The target is integration host factor subunit alpha from Aquificota.

Target sequence: MIKSDIIARVMEELGYTRAQADRAVNAVLETVIEALSQGENVIIRKFGSFEVYQSKRRKGRNLKTGEEVPIPPQRVVRFKPSKKLKFVED

Starting binder sequence: SESEKIAIQVALLMAAIALFADKKTVEELKEAMRESFDENKDELGIGDFEIEEDEDGNLIIYFVDKNGNLGFAEFVLAQ

Predicted structure:
């Protein structure tokens, strides 16, 4: 899981105990979740941004059949990676 | 809402996978995401899922939460 890997890196980089690293990482994640739940965007420089927006009605897929179905309008989370996260299209 | 919280966690996982990608193609990124979501779906609280590329070139994950509700999260490809 992403959280446990981050906690391990914080322990390693900062010399925290696991309990200290766990609390720090959870506080960051809970802050991001709370902000997004309130409709606030979250910007983390050099990493990316999380945006909350009202979806237009989009087509989804019935996961059992593969048929396209409409998704009801809802608030969605969009991640925009920073320019430092590079991907190549082929 | 429960599906919104799951979508945030899905978005965070997609971001983490992208962070560790080293100049992978979009298809390789999609496959890495599928493998990670399969490994973590019980912890994420999702059942079935699928990853598609939308008309704008963004990645969309569709999932069913533990209550049977459909949800999705969006990953904007760097362009």
């Amino acid at each position: 899981m992403i959280k446990s890997d981050i906690i391990a890196r914080v322990m390693e980089e900062l010399g925290y105990t696991r309990a200290q690293a766990d609390r720090a990482v959870n506080a960051v994640l809970e802050t991001v979740i709370e902000a997004l739940s309130q409709g606030e965007n979250v910007i983390i420089r050099k990493f990316g941004s999380f945006e909350v927006y009202q979806s237009k009605r989009r087509k989804g897929r019935n996961l059992k059949t593969g048929e396209e179905v409409p998704i009801p309008p809802q608030r969605v989370v969009r991640f925009k990676p920073s320019k430092k996260l590079k991907f190549v299209e082929d | 809402s429960e599906s919104e919280k799951i979508a945030i966690q899905v978005a965070l996982l997609m971001a983490a996978i992208a962070l560790f990608a080293d100049k992978k193609t979009v298809e390789e990124l999609k496959e890495a995401m599928r493998e990670s979501f399969d490994e973590n779906k019980d912890e994420l609280g999702i059942g079935d899922f699928e990853i598609e590329e939308d008309e704008d070139g963004n990645l969309i994950i569709y999932f069913v939460d533990k209550n049977g509700n459909l949800g999705f999260a969006e990953f904007v490809l760097a362009q």

All structures and binding effects described here come from computation rather than measurement.

What happens with asparagine in place of Phe75, on the binder's third strand?

The substitution is expected to reduce affinity. In the starting design, which is the first reference, Phe75 rests against the target's Phe79, Pro81 and Phe87. With asparagine, the binder cannot be placed reliably on the target. A small polar amide is probably a poor stand-in for an aromatic ring on this nonpolar patch.

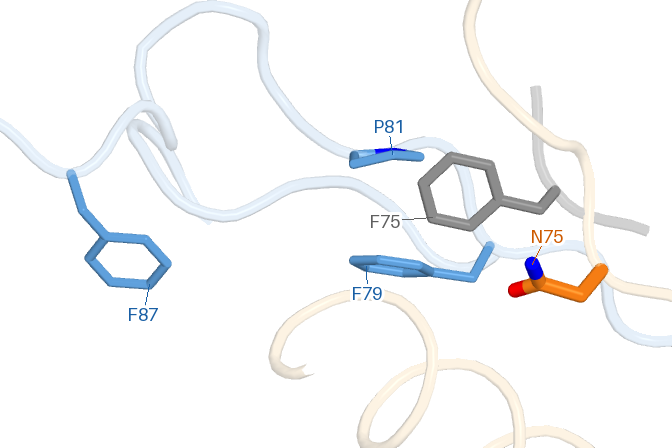
Asparagine in place of binder Phe75, near target Phe79, Pro81 and Phe87, with the old side chain gray, the new one orange and target residues blue. The close-ups each come from a single predicted structure, whose polar contacts are dashed; the text follows the consensus of the predictions, so the two can differ.

How does the binder fare with leucine in place of Ala18 and methionine in place of Glu74?

Together they are expected to reduce affinity, so the reference stands. Ala18, in the first helix, touches the target's Phe87. Glu74, on the third strand, hydrogen-bonds to the target's Tyr53, forms salt bridges with Arg58 and Arg78, and pairs its backbone with Val77 and Phe79. Methionine cannot supply those polar side-chain interactions, but the variant has no dependable bound structure, and this step cannot separate the substitutions.

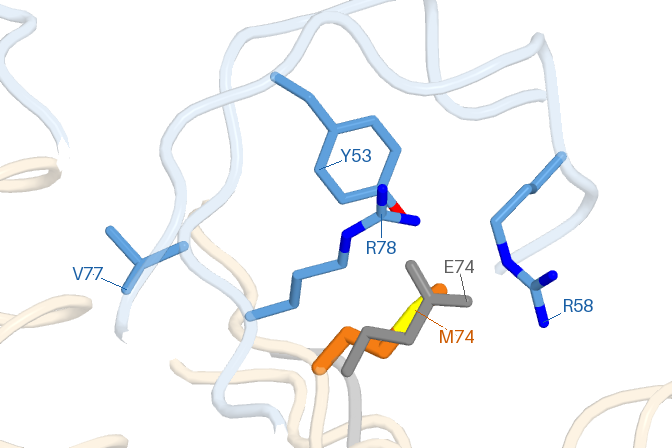
Methionine in place of binder Glu74, with target Tyr53, Arg58, Val77 and Arg78.

What about leucine in place of Ala18 on its own?

Predicted affinity stays about the same, and alanine is kept. The binding arrangement is uncertain, so whether leucine preserves the contact with the target's Phe87 is unknown. The result suggests that the previous loss came from Met74, alone or in combination with the leucine.

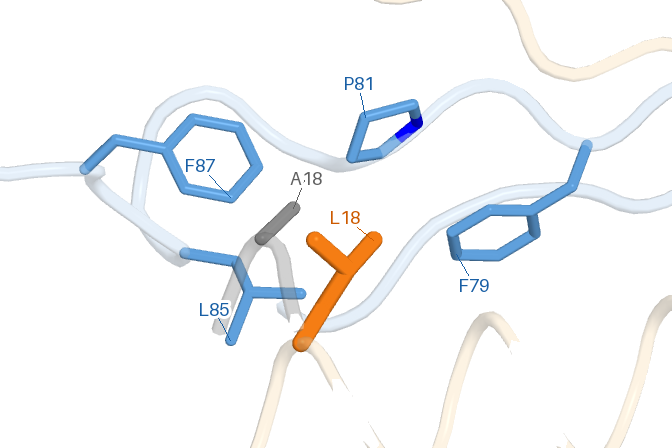
Leucine in place of binder Ala18, with target Phe79, Pro81, Leu85 and Phe87.

What does lysine in place of Ile60 do on the binder's second strand?

It is expected to reduce affinity and is dropped. Ile60 only grazes the target's Arg58, and the lysine variant yields no trustworthy complex. A positive charge near that arginine may be unwelcome, or the binder may need isoleucine to support its own fold.

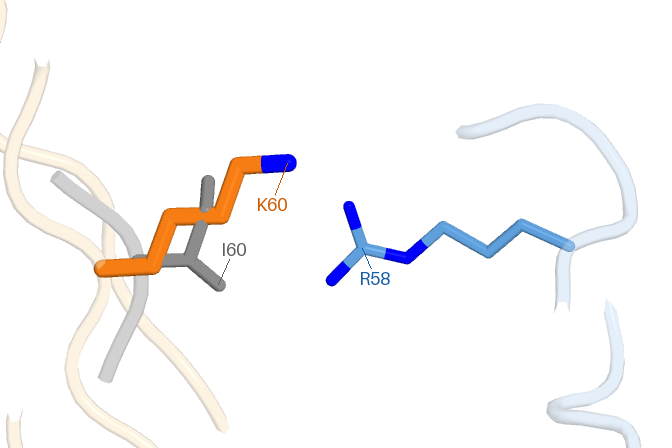
Lysine in place of binder Ile60, with target Arg58.

And tyrosine in place of both Phe49 and Leu77?

This pair is expected to reduce affinity, leaving the reference unchanged. Phe49, on the first strand, brushes the target's Leu63, while Leu77, in the final loop, has no consistent partner. The variant's position on the target is unresolved, and such sparse contacts neither explain the loss nor single out one tyrosine.

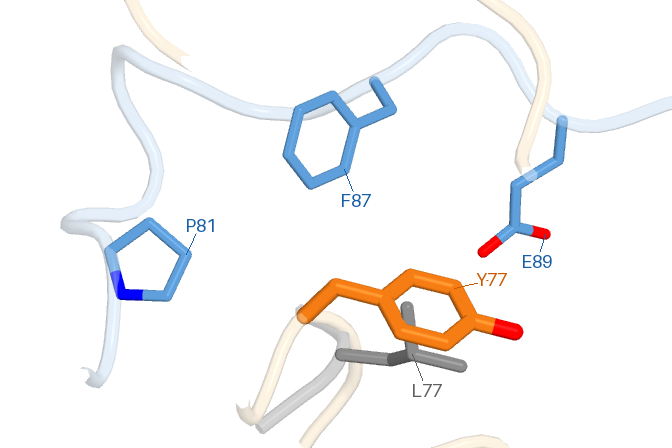
Tyrosine in place of binder Leu77, with target Pro81, Phe87 and Glu89.

What follows from serine in place of Glu27, in the binder's second helix?

This is expected to enhance affinity greatly, and the variant becomes the reference. Glu27 has no lasting target contact, whereas Ser27 hydrogen-bonds to the target's Asp90 through both backbone and side chain. Exchanging a negative charge for a small hydrogen-bond donor plausibly lets the helix settle beside the target's acidic end.

Nearby, the binder's Asp22 gains contacts with the target's Leu85 and Lys86, and its Lys23 pairs backbones with Lys86. The gain comes despite some lost packing, including that of binder Ala18 on target Phe87.

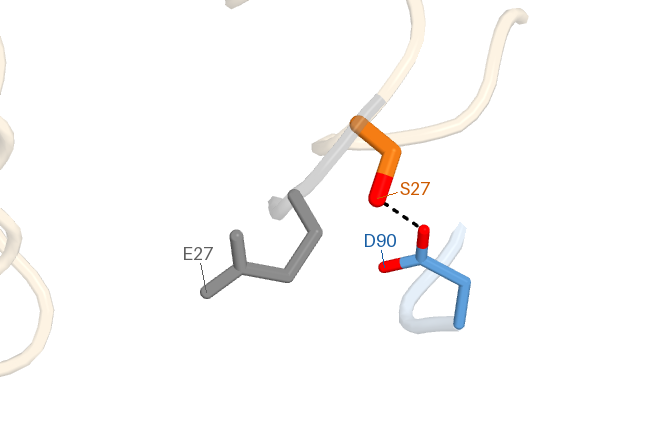
Serine in place of binder Glu27, with target Asp90.

How do glycine in place of Lys23 and proline in place of Ala78 compare with that?

The two loop substitutions are expected to enhance affinity, and both join Ser27 in the reference. Lys23's backbone hydrogen bond with the target's Lys86 gives way to a faint contact from glycine. Pro78 lightly touches the target's Pro81, where alanine had no regular partner.

The binder also shifts: its Glu2 takes over from Glu4 at the target's Arg75, forming a salt bridge, and its Ile6 meets the target's Ile33. Glycine may ease a turn and proline may stiffen the tail, but neither the local contacts nor this joint test shows which matters.

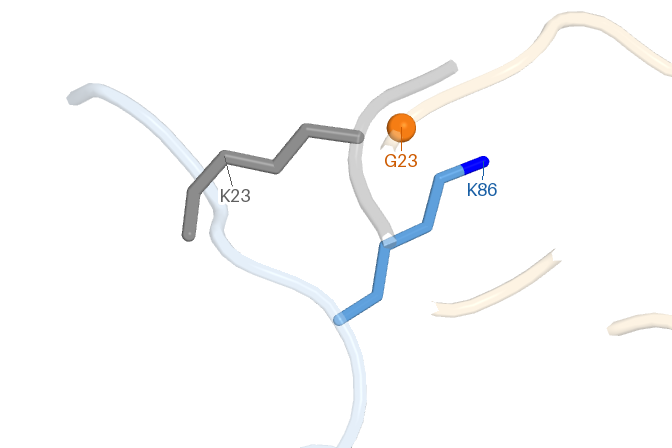
Glycine in place of binder Lys23, with target Lys86.

Does glutamate in place of Asp22 make a difference?

Affinity is expected to change little, so aspartate stays. In the current reference this binder loop residue no longer holds a steady target contact, and glutamate, with the same charge and a longer reach, finds none either.

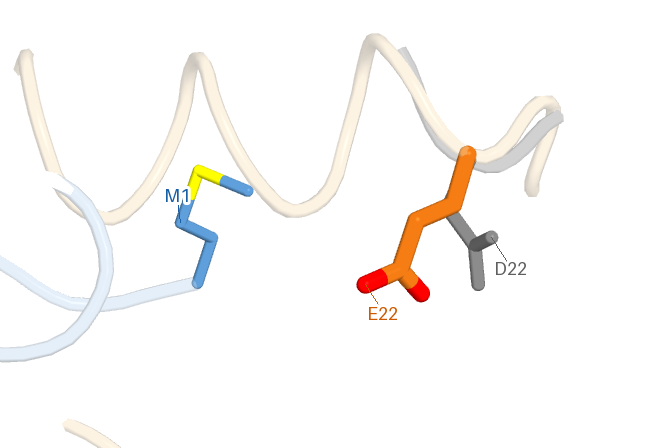
Glutamate in place of binder Asp22, with target Met1.

What is the effect of serine in place of Thr25, in the same loop?

The prediction is essentially unchanged, and threonine remains. Neither residue engages the target consistently here. Serine keeps the hydroxyl and gives up only a methyl group, which appears to contribute little.

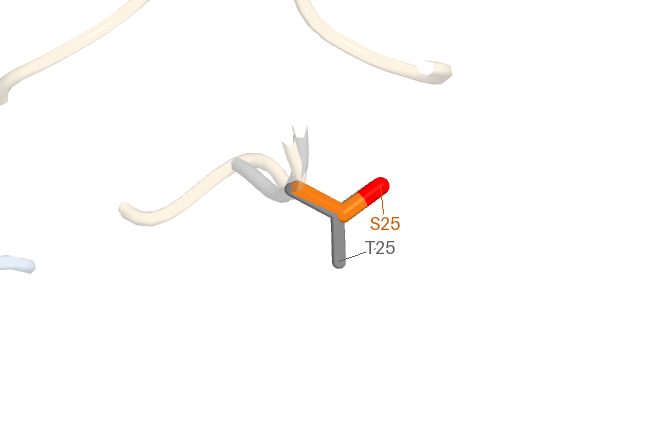
Serine in place of binder Thr25, with no target residue close enough to be drawn.

What comes of arginine in place of Ser3, near the start of the first helix?

It is expected to leave affinity about level and is not carried forward. Ser3 skims the target's Ile33 and Ser37, while arginine lies against Ile33 and forms salt bridges with Glu30 and Glu34. The binder's Met14 gains contact with the target's Ile6, and the binder's Ile6 loses Ile33. The charges are complementary, but exposed salt bridges often add little because water competes for them, which may apply here.

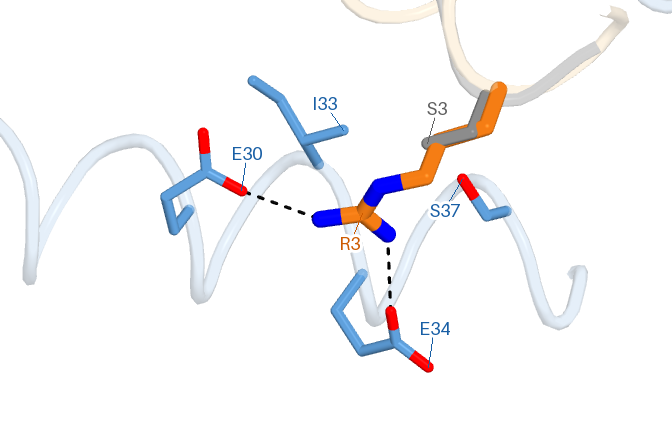
Arginine in place of binder Ser3, with target Glu30, Ile33, Glu34 and Ser37.

And next door, with arginine in place of Glu2?

No appreciable change in affinity is expected, and the reference holds. Both side chains lean on the target's Arg75, but the reversal turns a salt bridge into a meeting of like charges. The binder's Gln9 also loses a hydrogen bond to the backbone of the target's Val77. Evidently the salt bridge counts for little in this model.

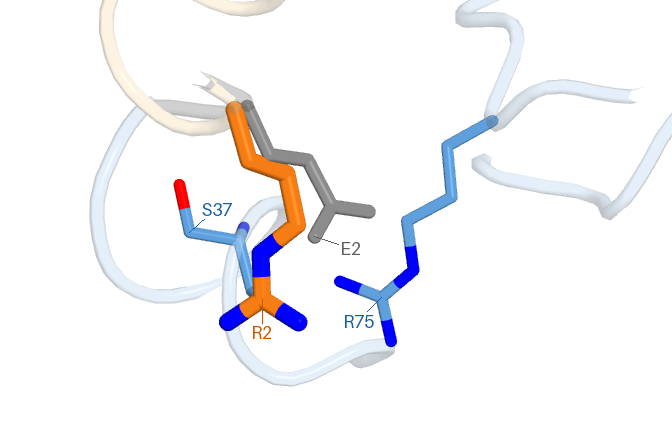
Arginine in place of binder Glu2, with target Ser37 and Arg75.

What does methionine in place of Ala16 do, further along that helix?

The substitution is expected to enhance affinity and enters the reference. Alanine makes no sustained contact, whereas methionine reaches the target's Lys3, Ile6 and Leu29. Its long, flexible, nonpolar side chain probably fills space that a methyl group leaves empty.

The binder shifts again, so repositioning may contribute too. Its Glu4 returns to the target's Arg75 as Glu2 leaves, and its Ile8 replaces Ile6 against the target's Ile33.

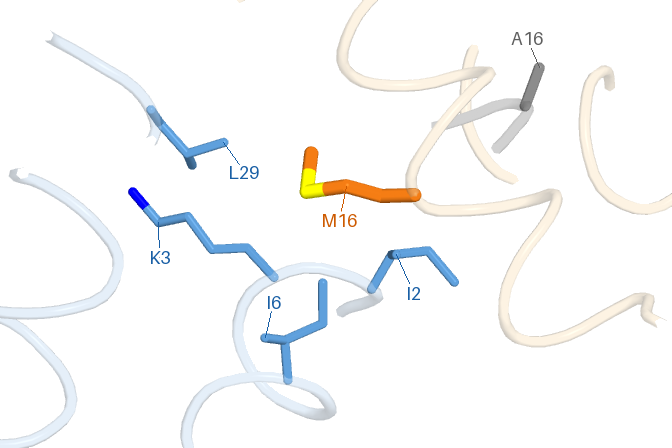
Methionine in place of binder Ala16, with the old binder laid onto the new pose beside target Ile2, Lys3, Ile6 and Leu29.

How about isoleucine in place of Leu19 together with alanine in place of Asp22?

Expected affinity is much the same, and neither is adopted. At the end of the first helix, isoleucine keeps leucine's contact with the target's Phe47. Asp22 is by now back against the target's Leu85 and Lys86, and alanine retains Leu85 but loses the hydrogen bond to the Lys86 backbone. The binder's Val26 gains a backbone hydrogen bond to the target's Asp90 as Thr25 loses its packing there, so small effects may be canceling.

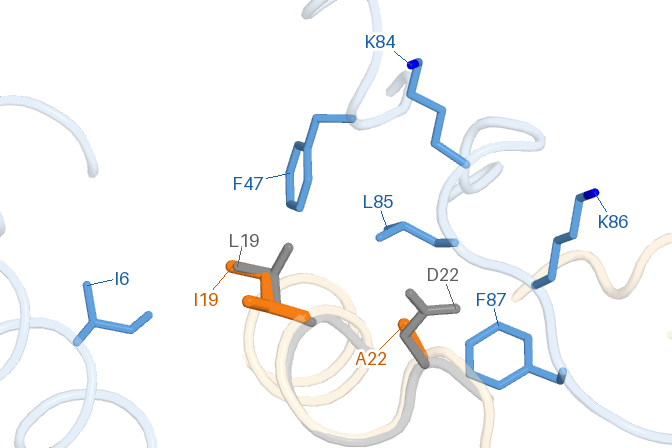
Alanine in place of binder Asp22 and isoleucine in place of Leu19, with target Ile6, Phe47, Lys84, Leu85, Lys86 and Phe87.

What happens with isoleucine in place of Leu29, in the binder's second helix?

This is expected to reduce affinity sharply, so leucine stays. Leu29 sits against the target's Phe87, and isoleucine fails to maintain that contact. The binder moves as well, with Glu4 and Ile8 losing the target's Arg75 and Ile33 to Glu2 and Ile6. Isoleucine is the same size as leucine but branches closer to the backbone, which may spoil its reach or the helix's packing.

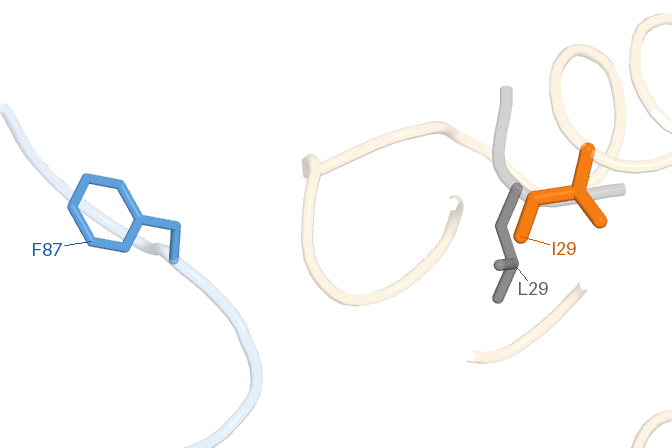
Isoleucine in place of binder Leu29, with target Phe87.

What about aspartate in place of Glu74?

Affinity is predicted to hold about steady, and glutamate is retained. The shorter acid loses the salt bridge with the target's Arg58 and the packing on Tyr53. It keeps the hydrogen bond to Tyr53, the salt bridge with Arg78 and the backbone pairing with Val77 and Phe79, which seem sufficient.

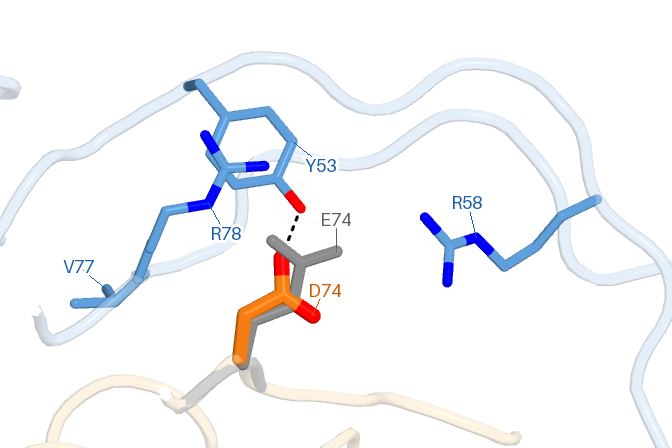
Aspartate in place of binder Glu74, with target Tyr53, Arg58, Val77 and Arg78.

And glutamine in place of Glu74?

Again, little change in affinity is expected, and the reference stands. Both salt bridges disappear, but glutamine hydrogen-bonds to the target's Tyr53 and Arg78 and preserves the backbone pairing. The binder's Ser3 also gains a hydrogen bond to the target's own Gln74. Alongside the aspartate and methionine variants, this suggests that hydrogen bonding matters more here than charge, although methionine was only tried with Leu18 on an earlier reference.

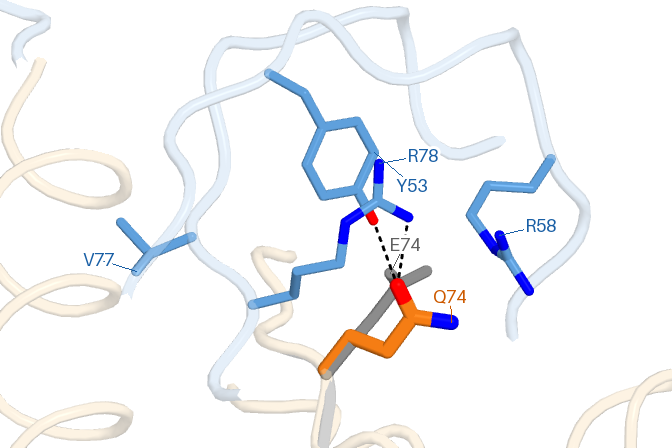
Glutamine in place of binder Glu74, with target Tyr53, Arg58, Val77 and Arg78.

Which design comes out best overall?

It is the one carrying Met16, Gly23, Ser27 and Pro78. Its interface is modelled with confidence, and it is expected to bind far more tightly than the starting design.

Final binder sequence: SESEKIAIQVALLMAMIALFADGKTVSELKEAMRESFDENKDELGIGDFEIEEDEDGNLIIYFVDKNGNLGFAEFVLPQ

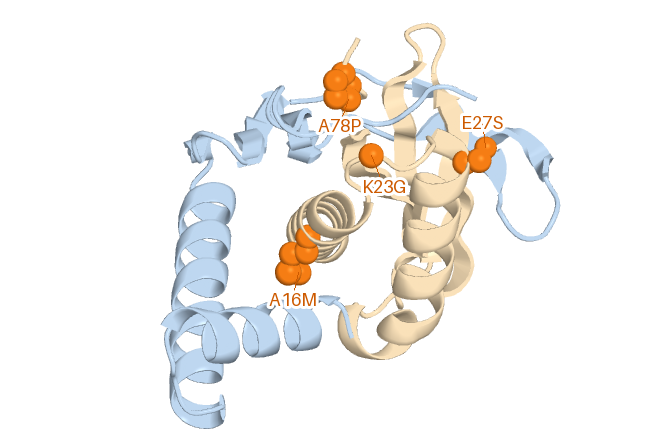
The whole final complex, with the target pale blue, the binder pale orange and side chains that differ from the start as orange spheres.

What does this target want from a binder?

The predictions favor nonpolar packing combined with backbone pairing. The binder's first helix lays Ile8, Ala11, Leu12, Ala15 and Leu19 over a surface that includes the target's Ile33, Phe47, Phe50 and Val77, and it benefits from methionine at 16 reaching Ile6 and Leu29. Around the target's Phe87, the favored binder residues are an aromatic Phe75 and leucine at 29.

Binder positions 74 and 76 pair backbones with the target's Val77 and Phe79, and 74 appears to need a side chain that can hydrogen-bond to Tyr53, whether charged or neutral. Binder residues 23, 24 and 26 pair with the target's Lys86 and Val88, leading to a small hydrogen-bond donor at 27 that meets Asp90. Gly23 and Pro78 are supported only as a pair.

The predictions argue against glutamate at 27, isoleucine at 29, lysine at 60, asparagine at 75, tyrosines at 49 and 77 together, and probably methionine at 74. Salt bridges from positions 2 and 3 bring little expected benefit.